A binder at this site on a Bacillales isochorismatase faced a mixed chemical problem: it had to cover nonpolar side chains while also accommodating the charged residues and exposed backbone of the surrounding loops. All structures here were computed, and each change in binding reflects how a structure prediction model scored the interface, not a measurement.

Target sequence: MAKALVVIDMQKFMFREEAPAFQSDRLIERVQSLLKQARETGTPIIYIQHNAGEGTPLEYGTTNWEIDDRIGPMDKDIVIHKTTPDSFYQTALQGTLDQMGVNHLMITGIQTEACVDTTTRSAFGKGYEVTVVTDAHSTFDTEDLRAEQIIAHHNKVLRWFAHTKETKDISFEVIR

Starting binder, 73 residues: MDKITMEFVERLAAKLEDPEEREVFLNFAKKMARESMYFLVYGPLKENLERLARESGDPRVEEVVRRIVELIQ

This is the structural model for those sequences.
């Protein structure tokens, strides 16, 4: 089974100082750990980067749209652009995974209840094995719910579609 | 609402010349941002604005949003 690490929408807007994602420093640390493991094992790393329309905070090409430098791609890493919460919908993601022979996705990123949730379910429906890294996704408070509640809820619900593991339990080792 | 999201909302409101219409839009956008900001941030902007304006049930919001959507490229 060939695995890939998927890093969803970890763009500078999500880490803006006045309103960062819940526990954003810990999220960065967890993703840094996963990136290090993936690179050491030769595991493909795929960044999903959301493109929004002109004038929006995630407008293509703006500073806020950029992937955060602390976890940014290296030359051989793959960046897939999307315009909806589903990383597969009208993107190169599925074709890229096919070309690499990847059939197991390790999902991280932002937002838990939007792009992380949607991409997890889409991958499952397309026949991929999915692991959600339970301490490596995050979101923001809404009027009705705290971010922590949203994260905990989704870590339970997503078990229908994916394995759920903490960062410390993730392995990218190749089975020979 | 954070500074970057507020600046974006203000730029949209500024497409309207009437100050009272700007206030209608700003109140609508602030409410949306408090409920969940991903509709404003992630796009598709025109479709999200139109849908959320219809869901608001407020004819003033619907008219103001319609005018803004017509001015967006």
């Amino acid at each position: 089974m060939a695995k890939a690490l998927v890093v969803i929408d970890m763009q500078k807007f999500m880490f803006r100082e006045e309103a960062p994602a819940f526990q954003s420093d810990r999220l960065i640390e967890r993703v840094q750990s996963l990136l290090k493991q993936a690179r050491e094992t030769g595991t493909p790393i795929i960044y999903i980067q959301h493109n929004a329309g002109e004038g929006t905070p995630l407008e293509y090409g703006t500073t806020n749209w950029e992937i955060d430098d602390r976890i940014g791609p290296m030359d051989k890493d793959i960046v897939i652009h999307k315009t909806t919460p589903d990383s597969f919908y009208q993107t190169a993601l599925q074709g890229t995974l096919d070309q690499m022979g990847v059939n197991h996705l390790m999902i991280t990123g932002i937002q838990t209840e939007a792009c992380v949730d949607t991409t997890t379910r889409s991958a499952f429906g397309k026949g991929y094995e999915v692991t959600v890294v339970t301490d490596a996704h995050s979101t923001f408070d809404t009027e009705d719910l705290r971010a922590e509640q949203i994260i905990a809820h989704h870590n339970k619900v997503l078990r229908w579609f994916a394995h759920t593991k903490e960062t410390k339990d993730i392995s990218f080792e190749v089975i020979r | 609402m954070d500074k970057i999201t507020m600046e974006f909302v203000e730029r949209l409101a500024a497409k309207l010349e009437d100050p009272e219409e700007r206030e209608v839009f700003l109140n609508f956008a602030k409410k949306m941002a408090r409920e969940s900001m991903y509709f404003l941030v992630y796009g598709p902007l025109k479709e999200n604005l139109e849908r959320l304006a219809r869901e608001s049930g407020d004819p003033r919001v619907e008219e103001v949003v319609r005018r803004i959507v017509e001015l967006i490229q």

At the start, binder I4 lay against target F13 and R16, and binder F8 covered the target's G55, T56 and P57. From the binder's third helix, V41 touched F13 and L58, while Y42 reached M14 and H50. Binder R34 and E35 sat beside target E143. Each mutant was built on the reference, the best design up to that point, and compared with it. All replacements were in the binder.

Y42M made the modelled interaction stronger and became the reference. Tyrosine had packed against target M14, H50, L58 and C115 and hydrogen-bonded to Q111. Methionine gave up C115 and Q111 but kept the rest, including a backbone hydrogen bond to H50. A flexible nonpolar chain may have fitted this spot more comfortably than a rigid ring.

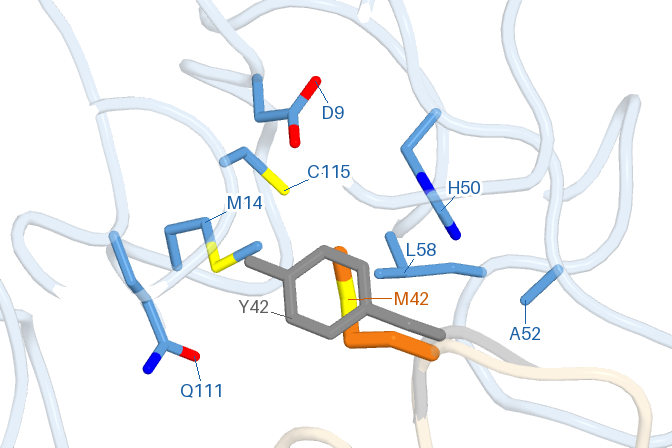
Y42M, with the old side chain in gray, the new one in orange and target residues, including M14, H50, L58 and Q111, in blue. Dashes in these pictures mark polar contacts in a single prediction; the text goes by what most predictions agree on, which may be fewer bonds.

F8S, in the first helix, was predicted to bind worse and was dropped. Serine still touched target P57 and made a hydrogen bond to the G55 backbone, but no longer packed on G55 or T56. Binder L12 now met G55, and binder K15 formed a salt bridge with target E54. These gains apparently could not replace a broad ring lying across the loop.

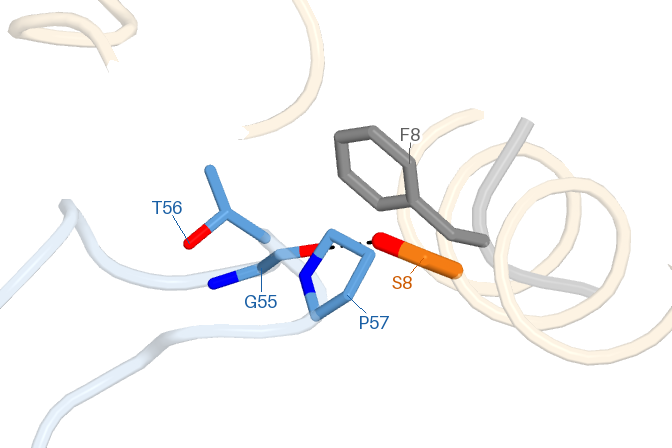
F8S beside target G55, T56 and P57.

K3N/M37Q/V41F was far inferior by the score and was discarded. Binder K3 had made a backbone hydrogen bond to target E18, M37 had grazed R16, and V41 now rested on F13 and P57 in the reference. The mutant could not be placed reliably, so crowding by the phenylalanine was only one possible cause.

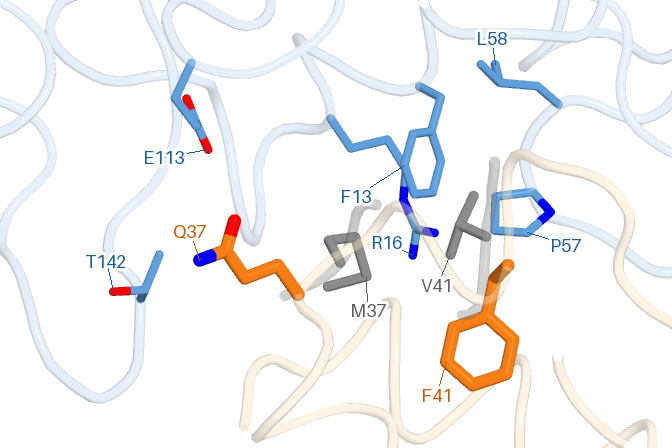
V41F and M37Q near target F13, R16, P57 and L58.

With V41L, the modelled interaction became much stronger, and this mutant took over as the reference. Leucine touched the same target residues as valine, F13 and P57, and its extra carbon probably filled the space beside them better. Contacts also appeared along the target's acidic loop: binder A33 with E143, R34 with D141, and E35 with T142. A better seat at position 41 may have helped this whole stretch settle.

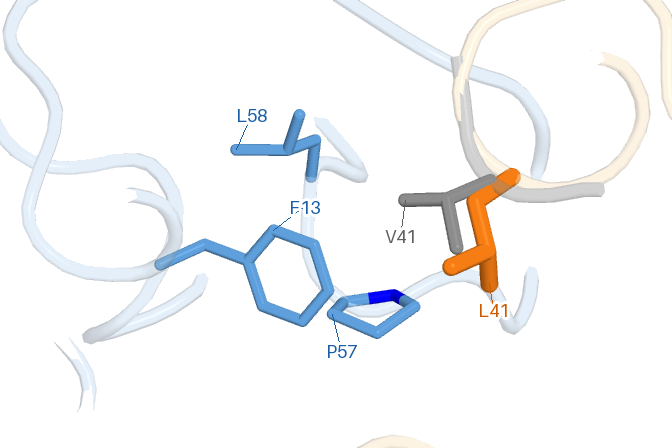
V41L with target F13, P57 and L58.

E35D/L41W/L45W was predicted to bind far worse, leaving the reference unchanged. Binder E35 had touched target T142 and hydrogen-bonded to the E143 backbone, L41 had packed on F13 and P57, and L45, in the fourth helix, had lain on T56. No dependable binding mode emerged. The tryptophans may have been too bulky, or the aspartate too short.

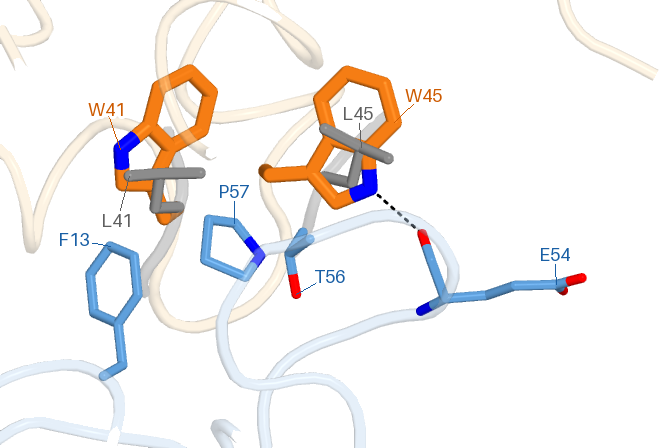
L41W and L45W near target F13, E54, T56 and P57.

A33G weakened the modelled interaction and was not kept. This binder loop residue had packed against target E143, which glycine hardly reached. Binder R34 lost D141, E35 lost its hydrogen bond to E143, and Y38 exchanged F13 for Q111. Removing the methyl group presumably cost a small contact and loosened the loop leading into the third helix.

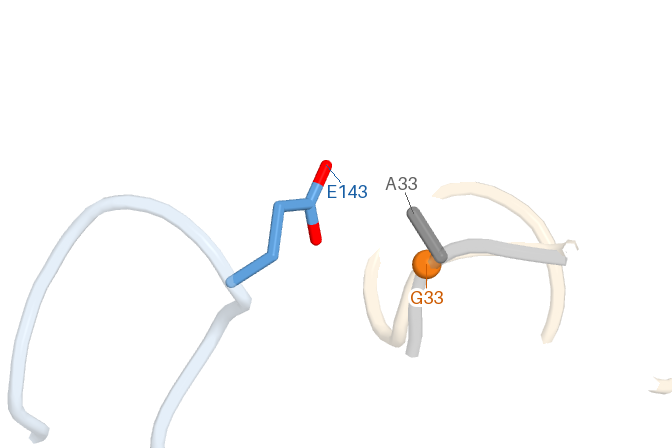
A33G next to target E143.

N27D/Y38M/L41I was superior by the score, and all three replacements passed into the new reference. Position 27, in the second helix, had no lasting target contact as either residue. Binder Y38 had touched target F13, R16 and F140, with a hydrogen bond to R16, whereas methionine lay on F13 and M14. Isoleucine at 41 kept F13 and P57 and added L58, while binder R34 lost D141. Closer nonpolar packing was a plausible explanation, though no single replacement could be credited.

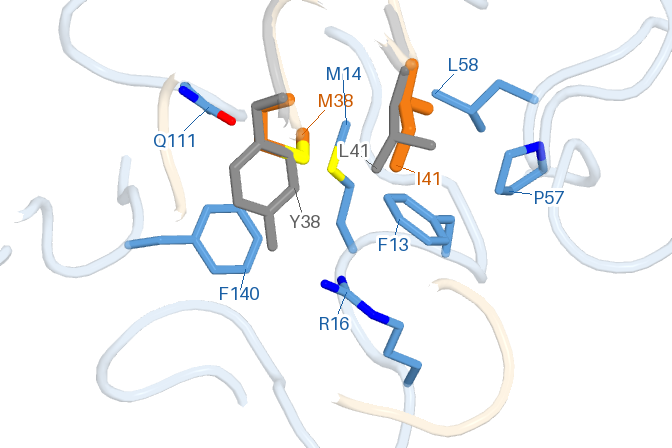
Y38M and L41I among target F13, M14, R16, P57, L58 and F140.

For A33I, predicted binding was much worse, and alanine stayed. Despite its size, isoleucine made no consistent contact with the target. Binder E35 lost T142 and its hydrogen bond to E143, and I41 lost L58, although R34 gained a backbone hydrogen bond with E143 and M38 reached Q111. Together with the glycine result, this suggested that the loop sat best with a small side chain here.

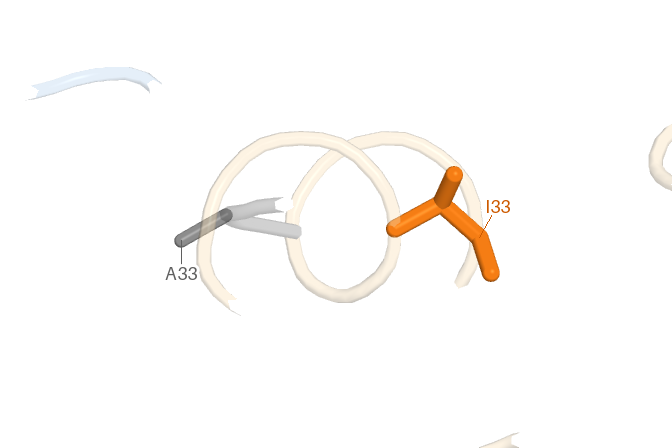
A33I, with the old binder laid onto the new pose and no target residue close enough to be drawn.

D2K/I4Y/L45H gave a far weaker modelled interaction and was set aside. Binder D2 had formed a salt bridge with target R16, despite lying near the like-charged E18. I4 had packed on F13, R16, P57 and N64, while L45 by now only brushed E54 and T56. Lysine could have repelled R16, and tyrosine could have crowded its neighbors, but without a trustworthy pose neither idea could be checked.

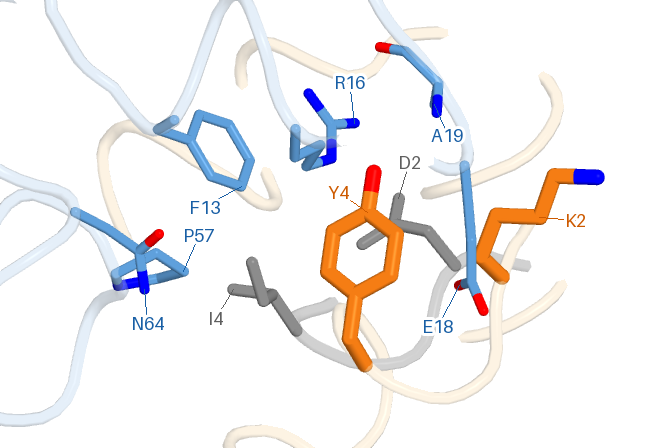
I4Y and D2K laid onto the earlier design's pose, near target F13, R16, E18, A19, P57 and N64.

I4R was inferior by the score, so the reference stood. Arginine kept target F13 and R16 and hydrogen-bonded to N64, but lost P57, and binder K3 lost its backbone bond to E18. A compact nonpolar group seemed to suit this spot better than a long chain bringing positive charge near R16.

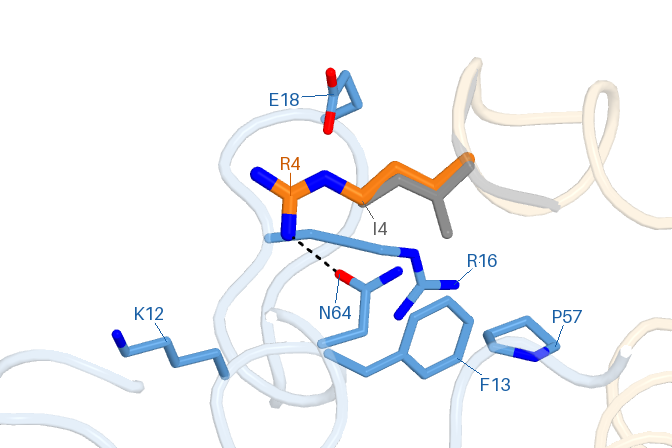
I4R with target F13, R16, E18, P57 and N64.

F8Y was predicted to bind much worse and was rejected. Tyrosine covered target G55, T56 and P57 just as phenylalanine had, so the local contacts did not explain the drop. Farther away, binder A33 lost E143 and E35 lost both T142 and its hydrogen bond to E143, while R34 gained a salt bridge to E143 and M38 touched Q111. The added hydroxyl may have nudged the binder out of its preferred seat.

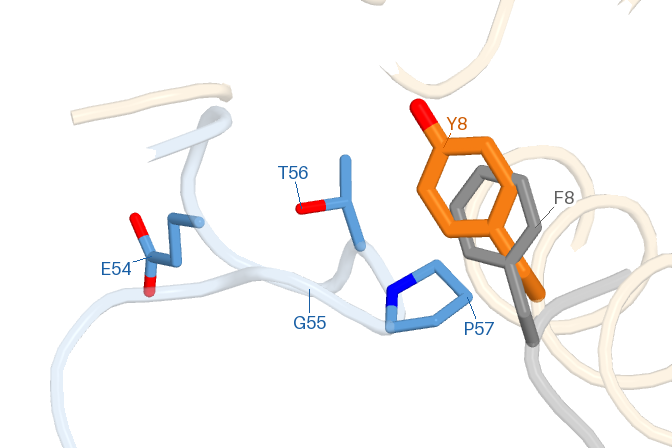
F8Y against target E54, G55, T56 and P57.

Under E35T/M38D/M42Y, the modelled interaction weakened sharply, and none of the replacements was retained. The binding mode was too uncertain to assign new contacts. The mutant removed the glutamate that had engaged target T142 and E143, put a charge where M38 had met F13 and M14, and restored the tyrosine already disfavored at 42. Burying an aspartate would be costly, but its share of the loss was unknown.

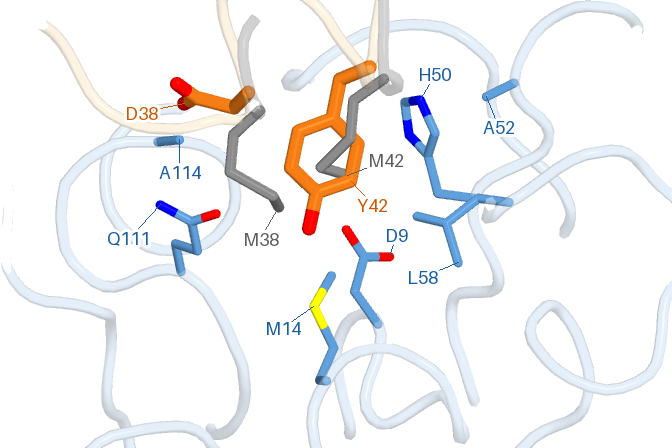
M42Y and M38D near target M14, H50, L58 and Q111.

F8Q/M38L/M42H also proved far inferior by the score and went no further. It had no reliable placement on the target. Polar side chains replaced both the ring covering target G55 to P57 and the methionine against M14, H50 and L58, plausibly weakening both patches. Leucine at 38, where methionine had met F13 and M14, could not be judged separately.

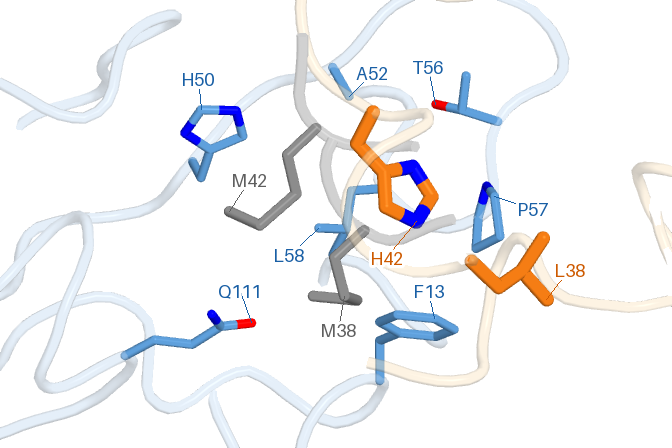
M42H and M38L laid onto the earlier design's pose, near target F13, H50, L58 and Q111.

K3V/I4A/E35K was expected to bind far worse and did not displace the reference. Alanine offered little of the surface that I4 had presented to target F13, R16, P57 and N64. The other replacements altered residues that had hydrogen-bonded to E18 and E143. Lysine at 35 might have seemed a natural partner for the acidic loop, yet the combination yielded no credible pose.

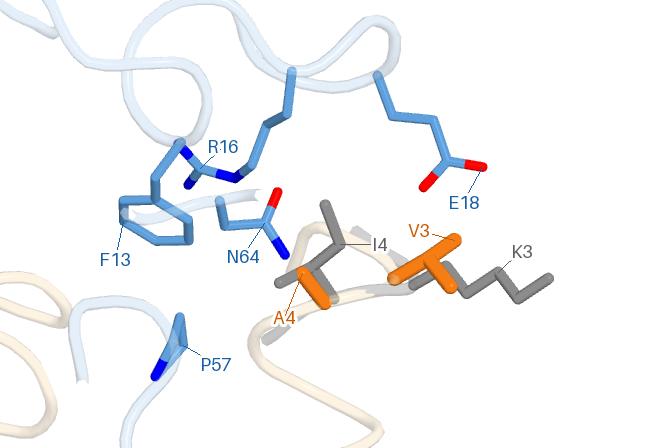
I4A and K3V laid onto the earlier design's pose, near target F13, R16, E18, P57 and N64.

L45R made the modelled interaction much weaker, and leucine was retained. The binder shifted, with arginine skimming target T84 and Y89 where leucine had skimmed E54 and T56. Binder D2 and K3 lost their packing and hydrogen bond, respectively, to E18, and I4 moved from P57 toward E18. New contacts from R34 to E143 and M38 to A114 did not compensate. Leucine may have mattered mainly by supporting the binder's own helix packing.

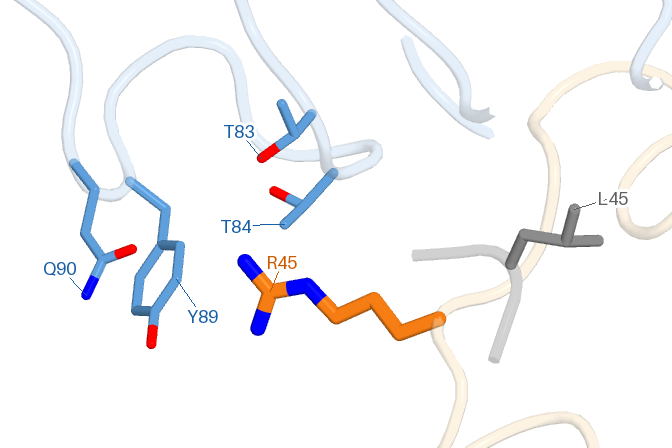
L45R, with the old binder laid onto the new pose, near target T83, T84, Y89 and Q90.

I4K/R34F/E35V came out far inferior by the score and was not adopted. Lysine at 4 hydrogen-bonded to target N64 and kept R16, but left F13 and P57. Phenylalanine at 34 packed on F140 and T142, where arginine had only grazed the loop, while valine at 35 made no stable contact. Binder A33 also lost E143, and M38 lost F13. The new aromatic packing apparently did not offset these combined losses.

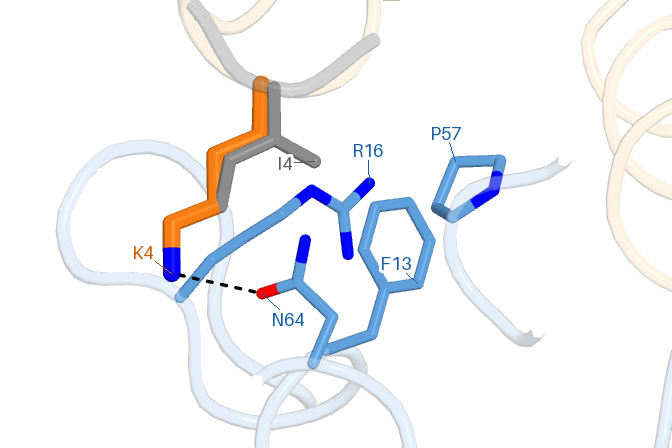
I4K with target F13, R16, P57 and N64.

The best design overall was the N27D/Y38M/L41I mutant, which differed from the start by N27D/Y38M/V41I/Y42M. It had a confidently modelled interface and was predicted to bind far better than the starting binder.

Final sequence: MDKITMEFVERLAAKLEDPEEREVFLDFAKKMARESMMFLIMGPLKENLERLARESGDPRVEEVVRRIVELIQ

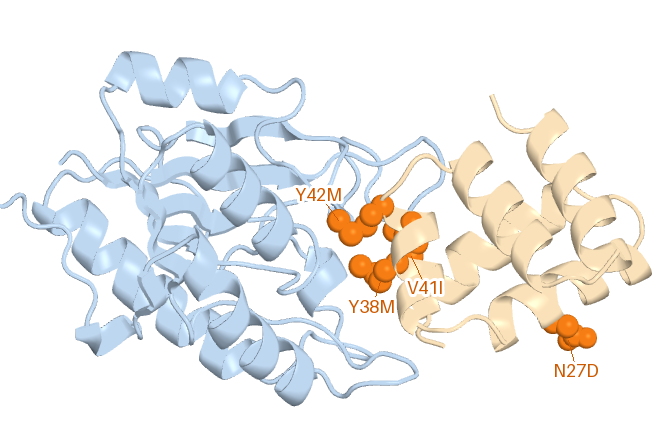
The final complex, with the target in pale blue, the binder in pale orange and the side chains that differ from the start as orange spheres.

The predictions favored medium-sized nonpolar side chains over the target's F13, M14, P57 and L58: isoleucine at binder position 4, leucine or isoleucine at 41, methionine at 42 and, less certainly, methionine at 38. They favored phenylalanine at 8 across the G55 to P57 loop, alanine at 33 beside E143, and leucine at 45. At the rim, the best design kept D2 paired with target R16, and hydrogen bonds from K3 to E18, R11 to G55 and E35 to E143, though none of these binder residues was varied alone.

The predictions argued against serine or tyrosine at 8, glycine or isoleucine at 33, and arginine at 4 or 45. Large aromatics at 41 and polar residues at 38 or 42 also fared poorly, although only in combinations, apart from the starting tyrosine at 42. A new hydrogen bond or salt bridge generally did not pay when the existing packing was disturbed.